Scientist: How does a nanobody hold a surface where nonpolar side chains lie among exposed backbone groups and scattered charges? The target is a SWIM-type domain-containing protein from Frankiaceae.

Target: MDLSAAAASTTGVSEISTFCLRCGRRLTSPPSVSAGFGPGCTRHFRRTAPTLTGFTSQQLEDALELLELGGIVPLRGRRVWLTIGHRGATYRTAPTGQCTCAAGVHGKPCHHVAAVRLVVV

Starting nanobody: QVQLVESGGGMVQPGGSLRLSCAASGFTFETLFDSWVRRAPGKGPEWVSVISSDGSYKSYADSVEGRFTISRDNAKNTLYLQMNSLKPEDTALYYCARLVYYGYYYSLNYWGQGTQVTVSS

Colleague: It has to cover the nonpolar parts while leaving the polar groups with partners. All the structures and binding effects here are computed rather than measured. Numbering is sequential along each chain, with no antibody scheme, and each candidate is made from and compared with the working design, the best so far.

Scientist: Up, down, or flat: how does N109M in the binder's CDR3 affect binding?

Colleague: Down, in the prediction. Methionine keeps the backbone hydrogen bond and packing with target G70, but loses asparagine's hydrogen bond to the backbone of target L69. That missing bond may be the cost, though the pose also shifts, gaining contacts with target M1 and L3 and losing some with V33 and V73.

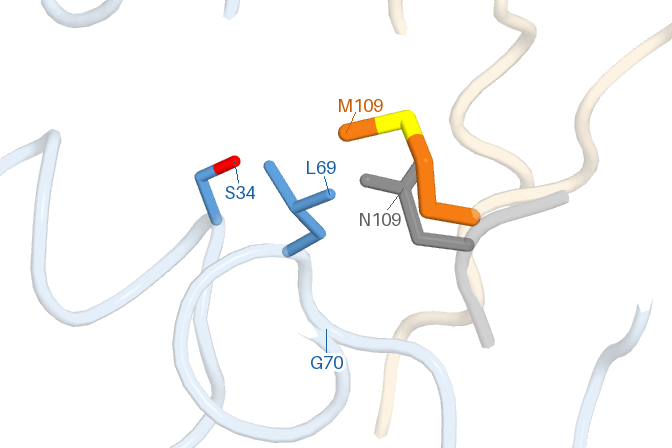
N109M beside target S34, L69 and G70, with the old side chain gray, the new one orange and target residues blue. The close-ups each come from a single predicted structure, whose polar contacts are dashed; the discussion ignores those that don't recur across predictions.

Scientist: What would you expect from L108F, next door?

Colleague: Expect much weaker binding. Binder L108 nestles against target G71, I72, V73 and I84, while phenylalanine yields no reliable pose. A rigid ring may fit this nonpolar patch less well than branched leucine.

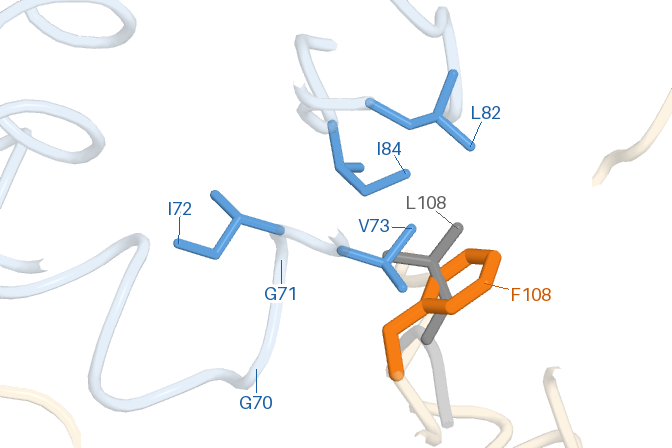
L108F among target G71, I72, V73 and I84.

Scientist: Weaker or stronger with L108Y?

Colleague: Far weaker, as modelled, again without a dependable pose. Tyrosine presumably brings the same shape problem, plus a hydroxyl that needs a partner.

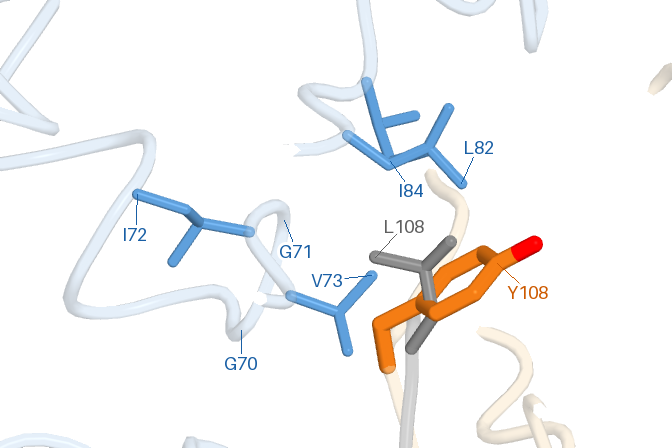
L108Y among target G71, I72, V73 and I84.

Scientist: Would Y102G lose grip on the target?

Colleague: Yes, its predicted grip loosens greatly. This CDR3 tyrosine rests on target V73 and L75, and with glycine the binder cannot be placed confidently. Removing the side chain takes away packing surface and frees the backbone, and either could matter.

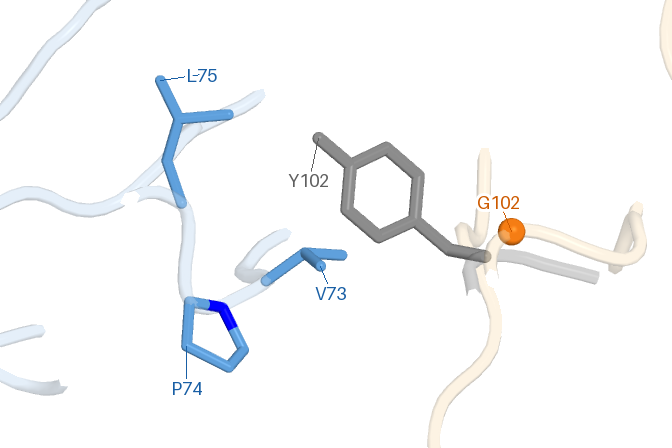
Y102G beside target V73, P74 and L75.

Scientist: Up, down, or flat for N109T?

Colleague: Flat, by the prediction, so N109 stays. Threonine keeps the backbone bond to target G70, lies against L69, and hydrogen-bonds to the backbone of target S34 instead of L69. Set beside methionine, this suggests the position suits a small side chain that can bond to nearby backbone.

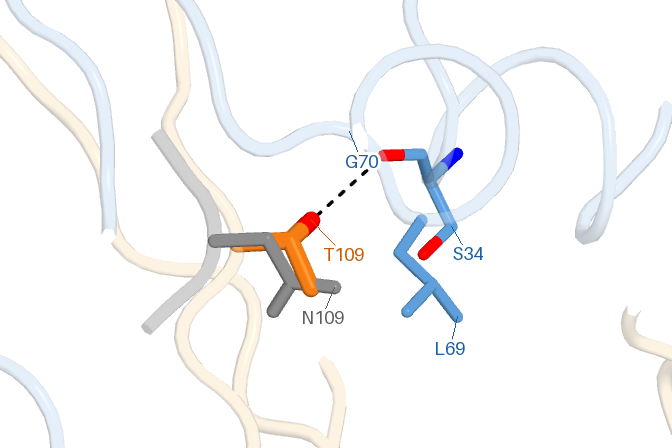
N109T beside target S34, L69 and G70.

Scientist: What should I expect from Y106M?

Colleague: Expect a large loss of binding. The CDR3 tyrosine meets target L21, V73 and P74, whereas methionine gives no trustworthy pose. A flexible nonpolar chain is apparently not enough here.

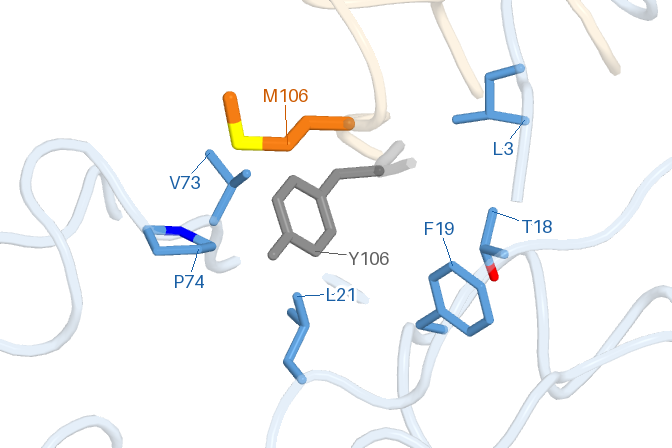
Y106M near target L21, V73 and P74.

Scientist: Weaker or stronger with L99Q and L108K together?

Colleague: Predicted to be far weaker. In CDR3, L99 covers target V33 and S34, and L108 covers the patch around target V73. With both replaced, no convincing complex emerges. Burying lysine's charge is plausibly costly, but this candidate cannot separate the substitutions.

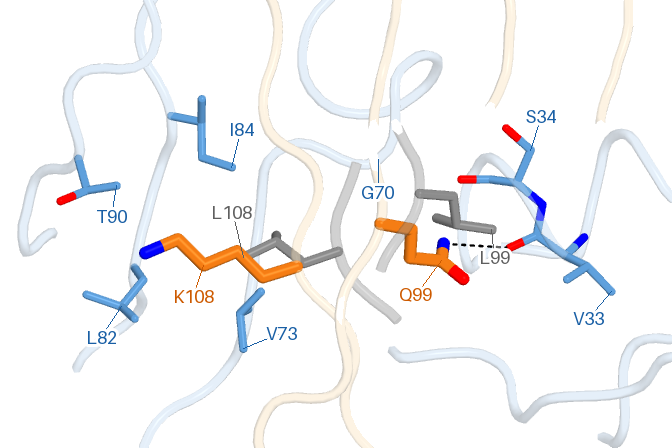
L99Q and L108K with target V33, S34, V73 and I84.

Scientist: Would Y106F lose grip?

Colleague: Yes, its modelled grip loosens. Phenylalanine touches the same target L21, V73 and P74, so the contacts don't explain the drop. Only the hydroxyl is missing, which hints that a polar tip helps.

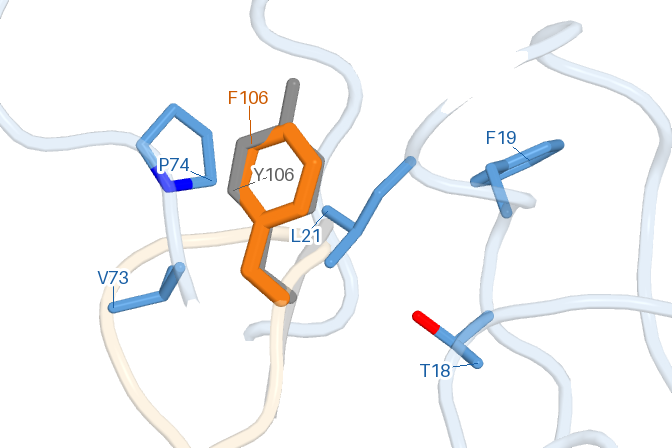
Y106F near target L21, V73 and P74.

Scientist: Does L108Q send binding up or down, or leave it flat?

Colleague: Sharply down, as computed. Leucine's packing on the target's G71 to V73 stretch and I84 gives way to an uncertain pose. Glutamine is of similar size, so its polar amide is the likely mismatch.

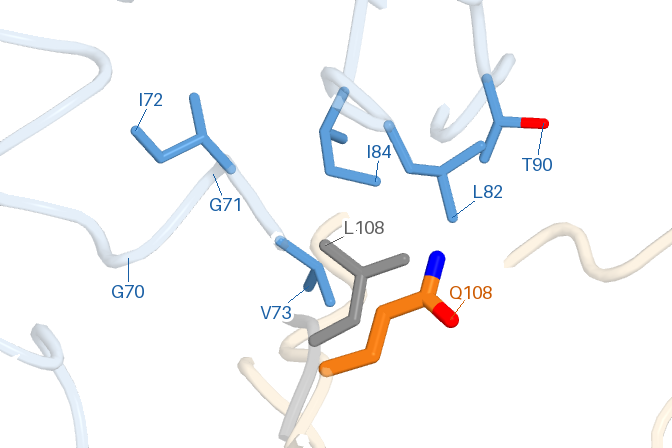
L108Q among target G71, I72, V73 and I84.

Scientist: What would you expect from Y57L, in CDR2?

Colleague: Expect much weaker binding. The tyrosine only grazes target P30, yet leucine leaves the binder without a reliable pose. So slight a contact doesn't account for the loss.

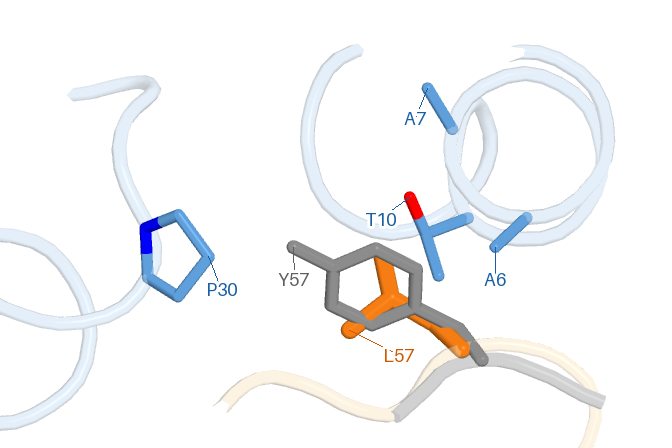
Y57L laid onto the earlier design's pose, near target A6, A7, T10 and P30.

Scientist: Weaker or stronger with F33Y and K58T?

Colleague: Stronger, in the prediction, and this becomes the working design. In CDR1, F33 touches target P30, while Y33 also reaches target I16 and V33. Position 58 in CDR2 makes no lasting contact either way. Elsewhere, binder Y57 gains target S14, binder Y105 and Y106 gain target M1, and binder Q113 loses its hydrogen bond to target R87. The broader packing may explain the gain, but neither substitution is tested alone.

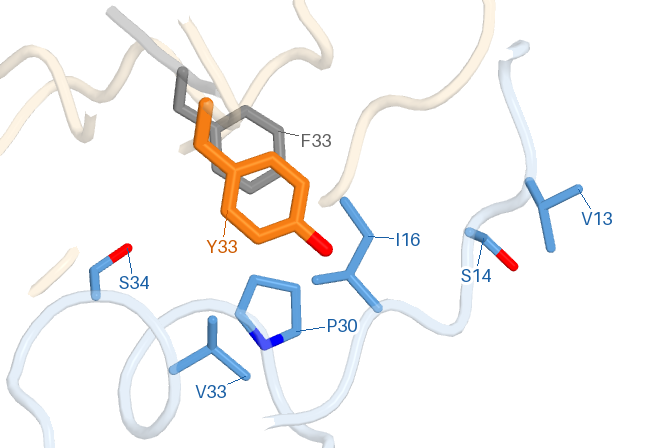
F33Y beside target V13, I16, P30 and V33.

Scientist: Would adding Y106R loosen the grip?

Colleague: No, the predicted grip tightens, and the working design takes R106. Arginine gives up target M1, keeps V73 and P74, and adds a hydrogen bond to the P74 backbone. Binder Y110 also reaches target T90. A long side chain with a hydrogen-bond donor at its tip may be what suits this spot, which would fit both methionine and phenylalanine trailing tyrosine.

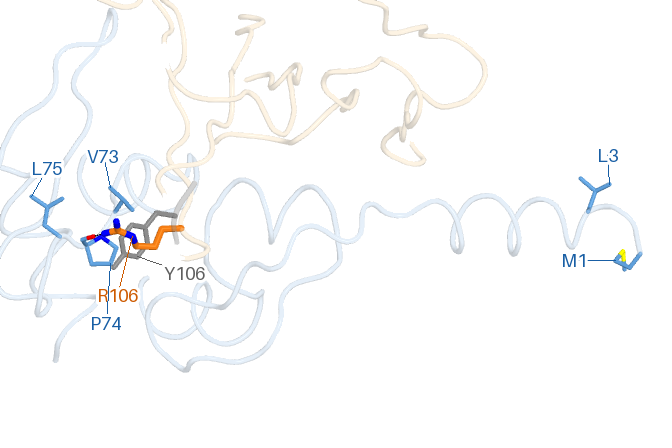
Y106R near target M1, V73, P74 and L75.

Scientist: Up, down, or flat with Y102L?

Colleague: Up, as modelled, so L102 is carried forward. Tyrosine here lies against target V73 and L82, which leucine only brushes. In the framework, W47 gains target S34 and Y95 hydrogen-bonds to target E65, while binder P45 and R106 lose their packing on target E65 and P74, respectively. The local contacts don't explain the gain. Perhaps leucine lets the binder settle differently while keeping bulk that glycine lacks.

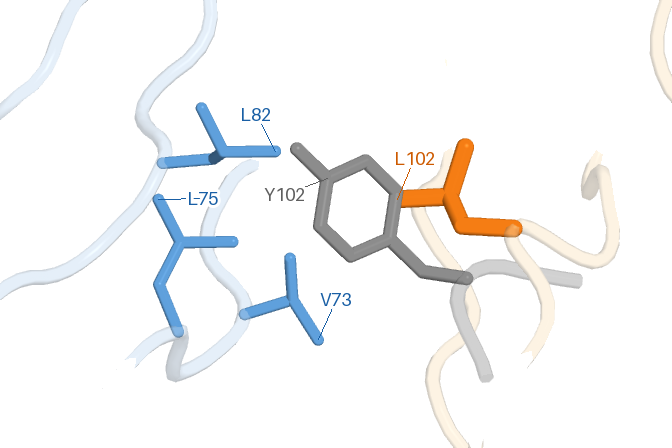
Y102L beside target V73, L75 and L82.

Scientist: What would you expect from Y33F with L99V?

Colleague: Expect far weaker binding. In the working design, Y33 hydrogen-bonds to the backbone of target V13 and sits against target V13, I16, P30 and V33, while binder L99 covers target V33 and S34. The candidate has no credible pose. The missing hydroxyl, the shorter side chain at 99, or both could be responsible.

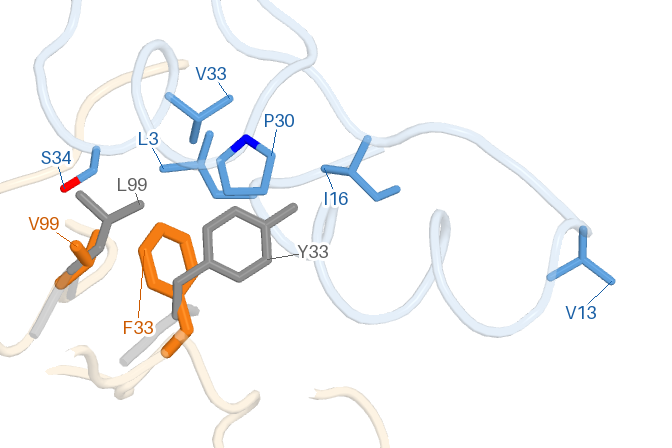
Y33F and L99V with target V13, I16, P30, V33 and S34.

Scientist: Weaker or stronger with Y33E?

Colleague: Much weaker, by the prediction, with no dependable pose. Glutamate would put a negative charge where the ring meets nonpolar side chains, and it cannot donate a hydrogen bond as tyrosine can.

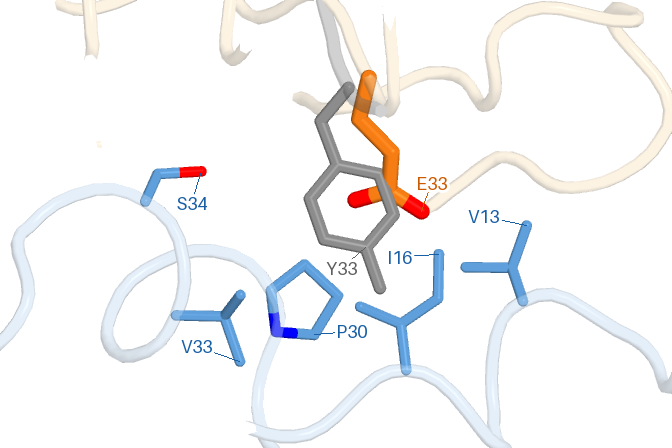
Y33E laid onto the earlier design's pose, near target V13, I16, P30 and V33.

Scientist: Would Y33V lose grip?

Colleague: Yes, its computed grip loosens a great deal. Valine retains only target I16, losing the other packing and the bond to target V13, so it seems too short to span the site. Binder P45 regains target E65, but binder Q1 loses its bond to the backbone of target R87.

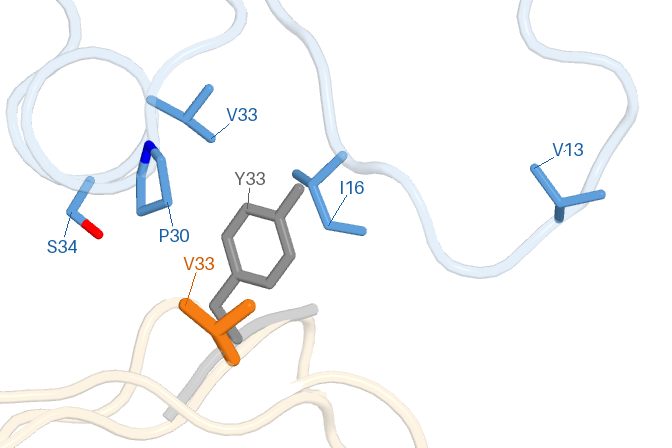
Y33V beside target V13, I16, P30 and V33.

Scientist: Up, down, or flat for L108Q in this working design?

Colleague: Far down again, as predicted. Leucine still covers target G71, I72, V73 and I84, and glutamine again leaves the pose uncertain. The substitutions elsewhere apparently don't relieve the need for a nonpolar residue here.

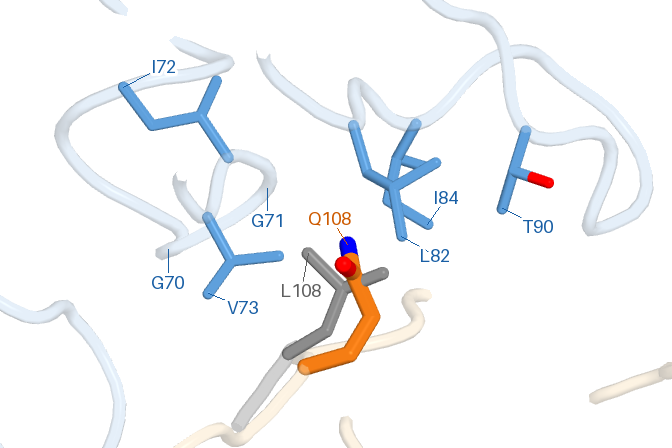
L108Q laid onto the earlier design's pose, among target G71, I72, V73 and I84.

Scientist: What would you expect from S56W?

Colleague: Expect roughly unchanged binding, so S56 stays. Neither residue at this CDR2 position keeps in contact with the target, which probably explains why the extra bulk makes little difference.

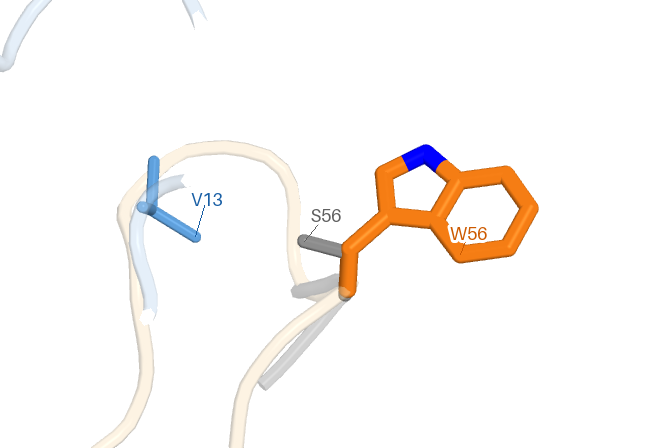
S56W near target V13.

Scientist: Which design comes out best overall?

Colleague: The one carrying F33Y, K58T, Y102L and Y106R. It is predicted to bind far better than the start, and its interface is modelled with confidence.

Final nanobody: QVQLVESGGGMVQPGGSLRLSCAASGFTFETLYDSWVRRAPGKGPEWVSVISSDGSYTSYADSVEGRFTISRDNAKNTLYLQMNSLKPEDTALYYCARLVYLGYYRSLNYWGQGTQVTVSS

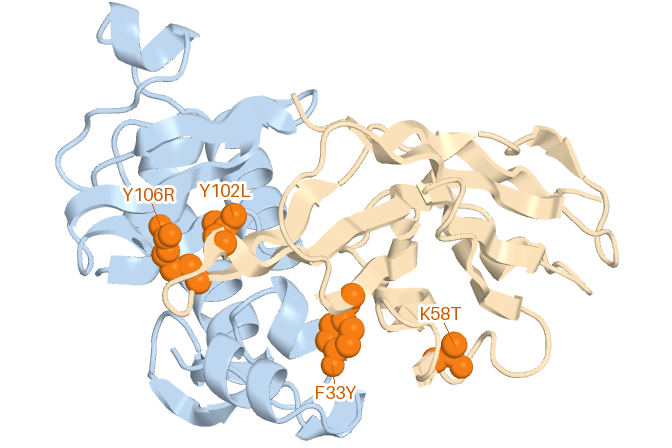
The whole final complex, with the target pale blue, the binder pale orange and side chains that differ from the start as orange spheres.

Scientist: So what does this target want from a binder?

Colleague: The predictions favor well-fitted cover for two nonpolar patches. Tyrosine at binder 33 spans target V13, I16, P30 and V33 and bonds to backbone, with binder L99 alongside. Leucine at binder 108 fits against target G71, I72, V73 and I84. Around these, they favor arginine at 106, leucine at 102, tyrosine at 57, and asparagine or threonine at 109. The modelled framework contributes too, though no substitution tests it: binder V37, P45, W47 and W111 surround target L69, and binder R39 and Y95 pair with target E65.

They argue against aromatic or polar residues at binder 108, short or acidic ones at 33, glycine at 102, leucine at 57, and wholly nonpolar side chains at 106 and 109.